User: The target is an RNA 2-O ribose methyltransferase substrate binding domain-containing protein from Chloroflexota.

Target sequence: MITSDNNPKIQLVRSLINQSKARKHSSLFVVEGLRLVEEAVTSEWNIQCIFYSSNLSERGIKLIEHCKQKNIQVEEITLPLLEKLTETKTPQGILGVIHLRELKIPEFLDFVLICDAIRDPGNLGTMIRTAAAAGVQAVLLAPGTTDAFAPKVIRSGMGAHFNIPILQMGWNEIIQICHSRTFPLKIIGTMANAEENCWQINLRQPSAIIVGGEADGMSKDAIQITDKFVSIPMPGKSESLNAAIAASILLFEAVRQRSK

Starting nanobody, numbered sequentially: EVQLVESGGGLVQPGGSLRLSCAASGRTDSIFVTGWFRQAPGKGRELVASIYMRKNIDYYPDSVEGRFTISRDNAKRMVYLQMNSLRAEDTAVYYCAAVLVDSKGGEFGYWGQGTQVTVSS

Folding the sequences together gives this model.
Amino acid sequence: MITSDNNPKIQLVRSLINQSKARKHSSLFVVEGLRLVEEAVTSEWNIQCIFYSSNLSERGIKLIEHCKQKNIQVEEITLPLLEKLTETKTPQGILGVIHLRELKIPEFLDFVLICDAIRDPGNLGTMIRTAAAAGVQAVLLAPGTTDAFAPKVIRSGMGAHFNIPILQMGWNEIIQICHSRTFPLKIIGTMANAEENCWQINLRQPSAIIVGGEADGMSKDAIQITDKFVSIPMPGKSESLNAAIAASILLFEAVRQRSK
Amino acid sequence: EVQLVESGGGLVQPGGSLRLSCAASGRTDSIFVTGWFRQAPGKGRELVASIYMRKNIDYYPDSVEGRFTISRDNAKRMVYLQMNSLRAEDTAVYYCAAVLVDSKGGEFGYWGQGTQVTVSS
């Protein structure tokens, strides 16, 4: 049982939780809570270690025994140490340290989400979760978008990170991925004043949808590569939508069109 | 081993319509995408429509969008191209082609012999 803040394993976990540089340097990230650790254990992702404390539920204890049977490294730590590592008010008593793995983009690509300067971790996590539910085949993180493997983004994603390719890249690489296909993706941008609304655009075609940040909307580079702009009609008094909600509407309009 | 046979070509006046058919035989279960290409004299082959055989996803270049419609009938092993509002520049040999699920690089590896479409007043 680990009891000291100075233990190297505890220092590593703290750095992975707090610092994007530490995640990149080690190629590791942290998941918090029983559901996410279960998702990791049942996935093909490599687990470096699972940490748990005395407050772990009976279901969590069964997961720990299963992990031991699979020769997954597990470590008991004190509840005060675990509480210091997490930001959640009522931690579930379990953390996982997972190796970063870049999932491959499918050869036949027809449904892509491009996150343009999405800075809020909750929004990004919700966008990733929604993309996975809608059948998006890749999420591309354009410059200015926050680290998708930060703990808050992963919590908001609810396990979607394990099942959908998420790739950070520059705009030239985004163009290459979209245009070098047998069926080039139509790059669709979002603007409040676009002439076409999202119900009028053809989303049955291979499409990459750009959603811009809340403060500035779509970046200059995003605008420059966009083939068509759409708006989401807002007949009420509000002038804008949360970025994750905008993404959800556009992605599920594509789902609706592709369902008929 | 897939064989594709086009039919339905012919002579039509500007503004008219034609429906092309592509009959597939052999291992048609392995077709991932069916496309229609056209080739005018002295020009390269141009994709004018494609459709996924197992999803409701289709593609059209700007030159024919709104005028051409691709559809499929998997039970009959048929793919159709409805061409409306035809123009002189649509005159070409039209080819049906297929990408198989195991195709390397997503290339159209199987082609029909083509059917002539002539738009003339």

Reply: All structures and binding effects here are computed, and none has been tested experimentally.

User: What happens when the binder takes L100P and G106A together?

Reply: Predicted affinity rises, making this the current lead. Both swaps are in CDR3. Position 100 has no stable target contact before or after. G106 makes backbone hydrogen bonds to target E107 and T182, whereas A106 packs against target F108 and T182. Binder N56 also gains a hydrogen bond to the target's K260 backbone. The added methyl may improve packing and proline may stiffen the loop, but their contributions cannot be separated.

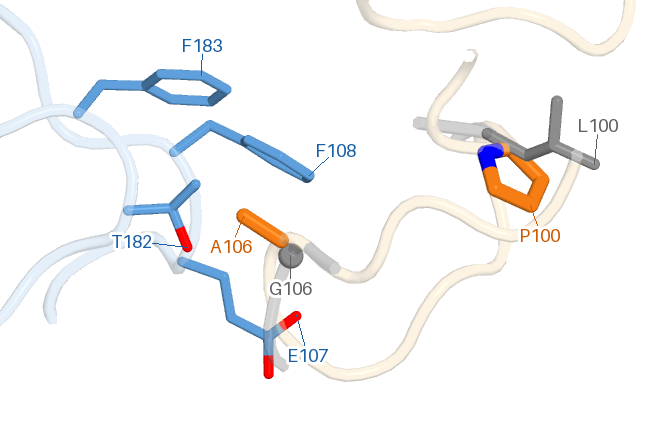
G106A and L100P near target E107, F108, T182 and F183, with old side chains gray, new ones orange and target residues blue. Only one of the repeated predictions is pictured each time, with dashes for its possible hydrogen bonds; the discussion ignores those that don't recur across predictions.

User: What about F32L in CDR1?

Reply: Predicted binding is essentially unchanged, so F32 stays. Leucine packs against target F108 as phenylalanine does, although binder Y52 stops packing on target D110. This contact apparently does not require an aromatic ring.

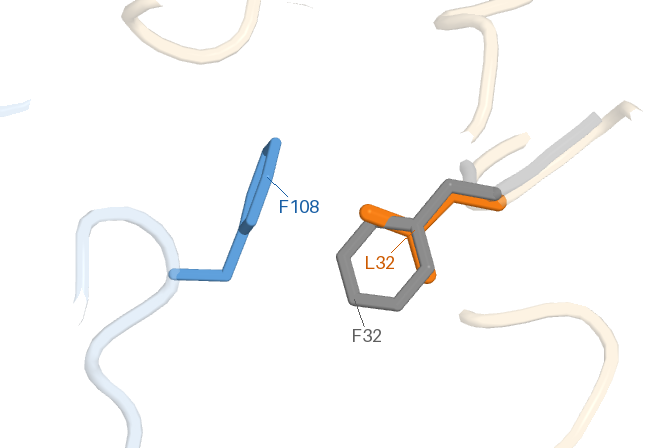
F32L beside target F108.

User: And D58E in CDR2?

Reply: It scores level with the current lead and is not kept. Like aspartate, glutamate forms a salt bridge and a backbone-to-backbone hydrogen bond with target R204. Binder N56 and I57 add packing on target K260 and Q205, respectively, without evident benefit.

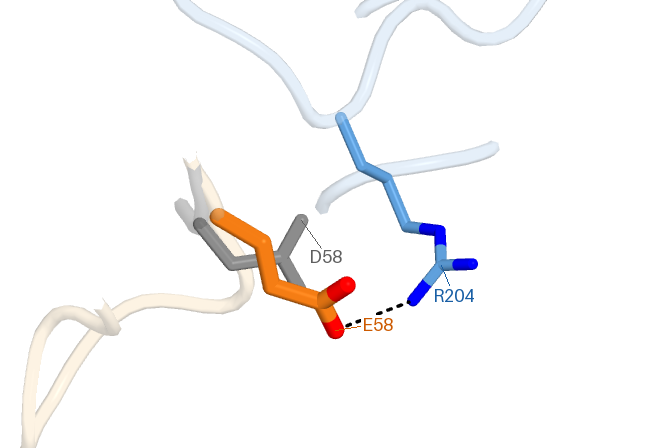
D58E beside target R204.

User: How does N56W with D58Y fare?

Reply: This candidate is a poorer predicted binder and is dropped. In CDR2, N56 hydrogen bonds to the backbone of target R258 and K260, while W56 only packs against those residues. Y58 keeps the backbone bond to target R204 but replaces the salt bridge with packing. Trading polar contacts for bulky rings may be the cost, though neither swap can be blamed individually.

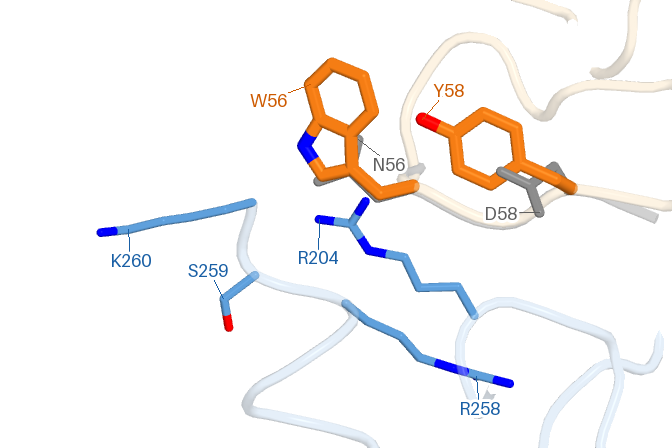
N56W and D58Y with target R204, R258, S259 and K260.

User: What do D58L and F108M do together?

Reply: Predicted affinity falls sharply, and the pair is discarded. Leucine cannot form D58's salt bridge with target R204, and methionine removes the CDR3 ring that rests on target F183. The candidate has no reliable modeled placement, so its new contacts are unknown and either swap could be responsible.

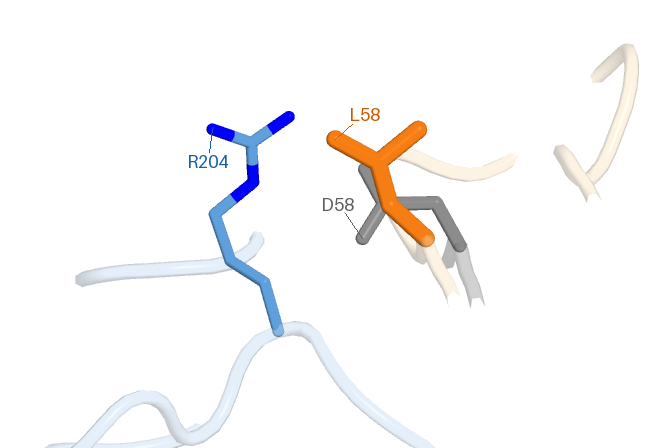
D58L beside target R204.

User: What about I57V?

Reply: It is predicted to boost binding and joins the current lead. In CDR2, valine touches target D110, P206 and R258, just as isoleucine does. The smaller side chain may fit more comfortably, but the contacts do not explain the gain.

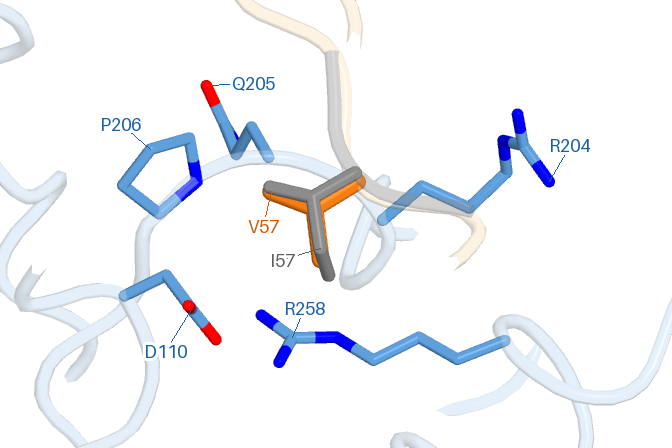
I57V among target D110, R204, Q205, P206 and R258.

User: And Y59F, further along CDR2?

Reply: Predicted affinity holds steady, so Y59 remains. Either ring lies against target F183, P184 and P206, suggesting that the hydroxyl adds little on this nonpolar patch.

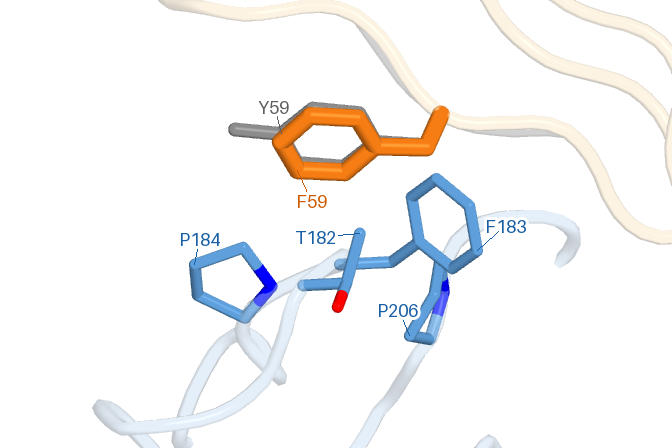
Y59F with target T182, F183, P184 and P206.

User: Does S103A change anything?

Reply: The candidate scores about the same as the current lead and is set aside. Neither serine nor alanine at this CDR3 position has a lasting contact with the target.

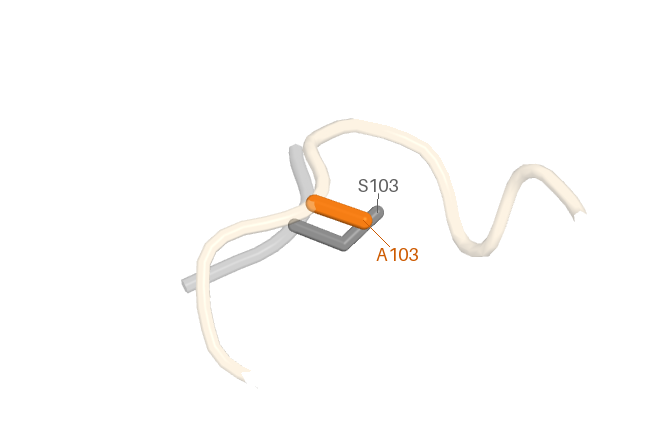
S103A, with no target residue close enough to draw.

User: What happens with F108L in the binder?

Reply: It scores far below the current lead, which keeps F108. Phenylalanine packs on target F183, but leucine finds no stable contact. Binder V33 and Y52 also lose touch with the target's own F108, and binder Y59 with target F183. A new backbone hydrogen bond from binder A106 to target T182 does not compensate. The ring seems to support the surrounding packing in a way that leucine cannot.

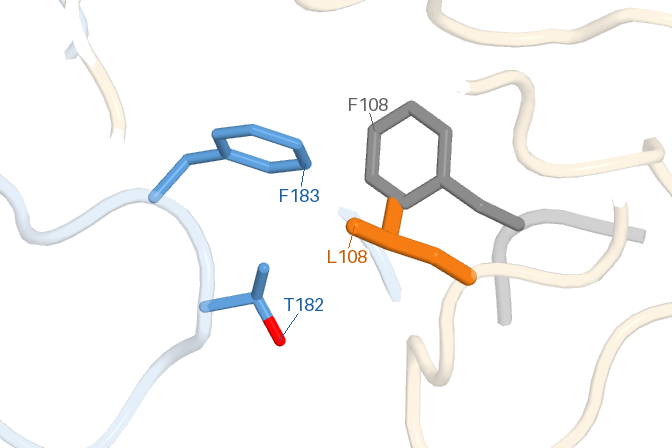
Binder F108L near target T182 and F183.

User: What about S103N?

Reply: Predicted binding hardly moves, and S103 stays. Asparagine, like serine, makes no steady contact with the target. Elsewhere, binder Y52 gains packing on target F183, to no clear effect.

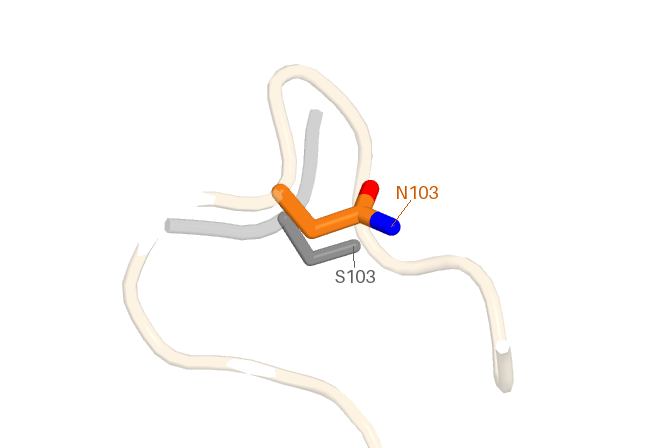
S103N, with no target residue near enough to show.

User: How does D58Q compare?

Reply: It is neither a better nor a poorer predicted binder, so D58 is retained. Glutamine loses the salt bridge to target R204 but preserves the backbone bond. Binder N56 shifts its hydrogen bond from the target's R258 backbone to that of Q257 and packs on R204, while binder V57 reaches target Q205. The charge therefore looks dispensable, at least with a polar replacement.

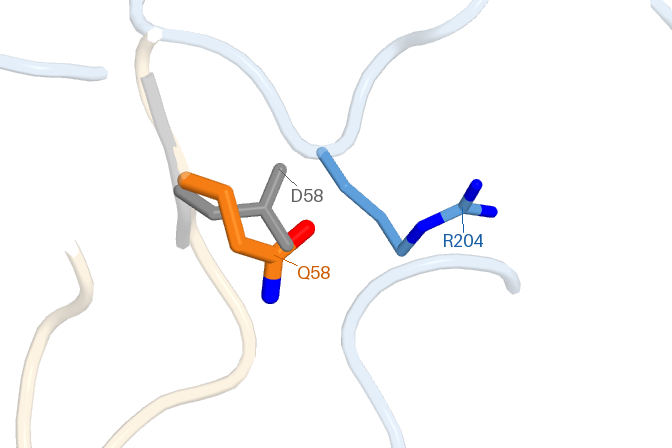
D58Q beside target R204.

User: And Y52D in CDR2?

Reply: Predicted affinity is about the same, and the swap is not adopted. Tyrosine packs on target F108 and D110 and hydrogen bonds to D110. Aspartate gives these up and puts a negative charge near the similarly charged D110, while binder V33 loses contact with target F108. The contacts do not explain why this is tolerated.

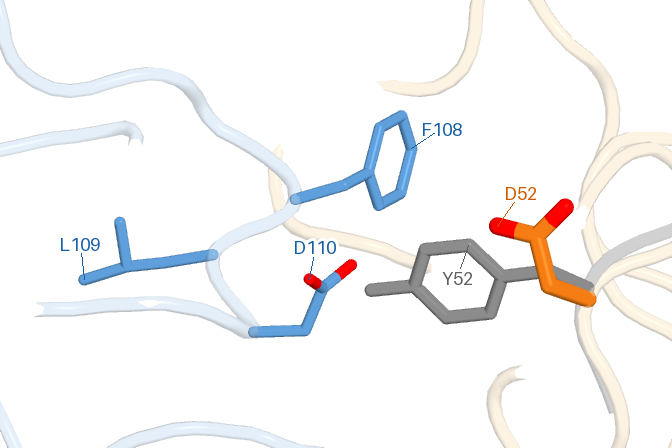
Y52D with target F108, L109 and D110.

User: What does binder F108Q do?

Reply: It is predicted to diminish binding greatly and is rejected. A polar amide replaces the ring that packs on target F183, and no dependable pose emerges. Together with the leucine result, this suggests that the position needs its aromatic ring.

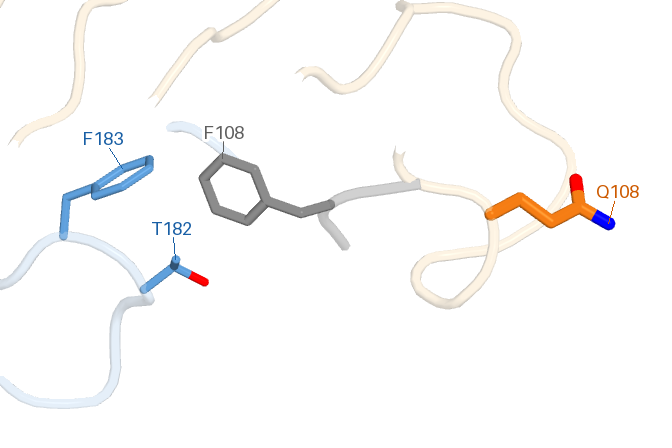
Binder F108Q, laid onto the earlier design's pose, near target T182 and F183.

User: How about Y52W?

Reply: This candidate is a better predicted binder and becomes the current lead. Tryptophan gives up tyrosine's contacts with target F108 and D110 and packs on target F183 and P206 instead. Binder G105 and A106 gain backbone hydrogen bonds to target T182, while binder V33 loses its packing on target F108. Since aspartate is tolerated here, tyrosine's contacts probably contribute little, and the gain may come from the larger ring reaching the nonpolar patch.

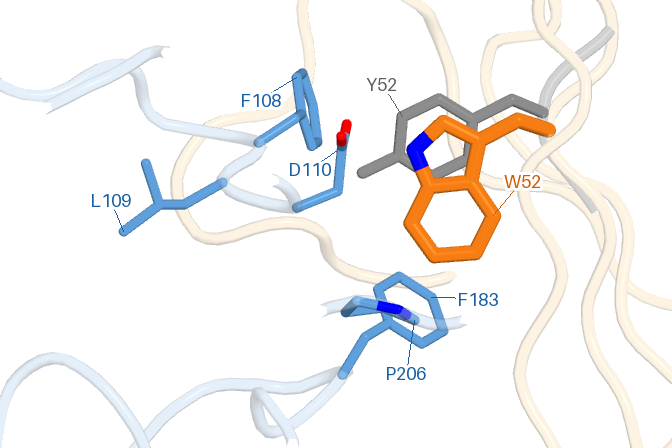
Y52W with target F108, L109, D110, F183 and P206.

User: And V57Q?

Reply: Predicted affinity falls steeply, so V57 stays. Valine packs on target D110, P206 and R258. Glutamine loses P206, hydrogen bonds to D110 and the R204 backbone, and packs on R204 and R258. Its neighbors change too: binder K55 loses its salt bridge to target D110, and binder D58 loses its backbone bond to target R204, gaining a hydrogen bond to N202. Binder N56 switches from the target's R258 backbone to Q257. The longer polar side chain seems to disrupt CDR2's fit despite the new bonds.

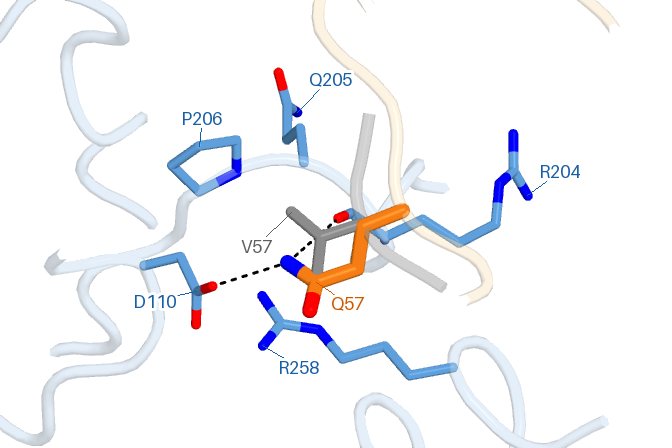
V57Q among target D110, R204, Q205, P206 and R258.

User: Which design comes out best, and what does this target want?

Reply: The best carries Y52W, I57V, L100P and G106A. It is a far better predicted binder than the start, with a confidently modeled interface.

Final sequence: EVQLVESGGGLVQPGGSLRLSCAASGRTDSIFVTGWFRQAPGKGRELVASIWMRKNVDYYPDSVEGRFTISRDNAKRMVYLQMNSLRAEDTAVYYCAAVPVDSKGAEFGYWGQGTQVTVSS

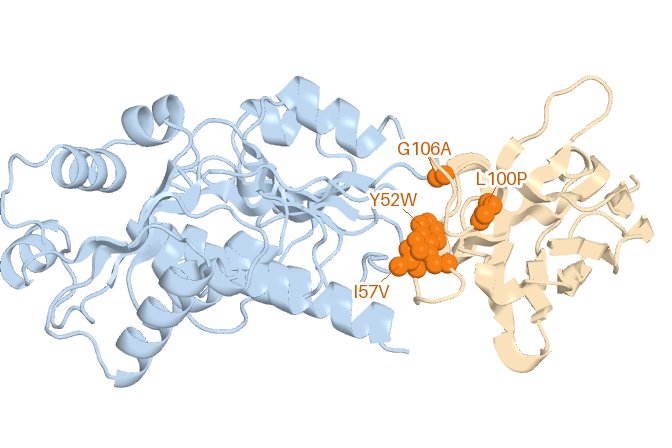
The final complex, with the target pale blue, the binder pale orange and side chains that differ from the start as orange spheres.

The predictions favor nonpolar packing around target F183 and P206. That means phenylalanine at binder 108, tryptophan at 52, tyrosine or phenylalanine at 59, and a compact valine at 57. Binder V33, L47 and S50 also touch F183, but are not varied. In CDR3, P100 and A106 are favored as a pair.

Binder 58 accepts aspartate, glutamate or glutamine, all of which preserve the backbone bond to target R204. Binder 32 accepts phenylalanine or leucine, and 103 is indifferent to the swaps tried. Salt bridges from binder K55 to target D110 and from binder D62 to target K186 persist, though their value is untested.

The predictions argue against removing the ring at binder 108, placing glutamine at 57, or putting bulky aromatics at 56 and 58 together.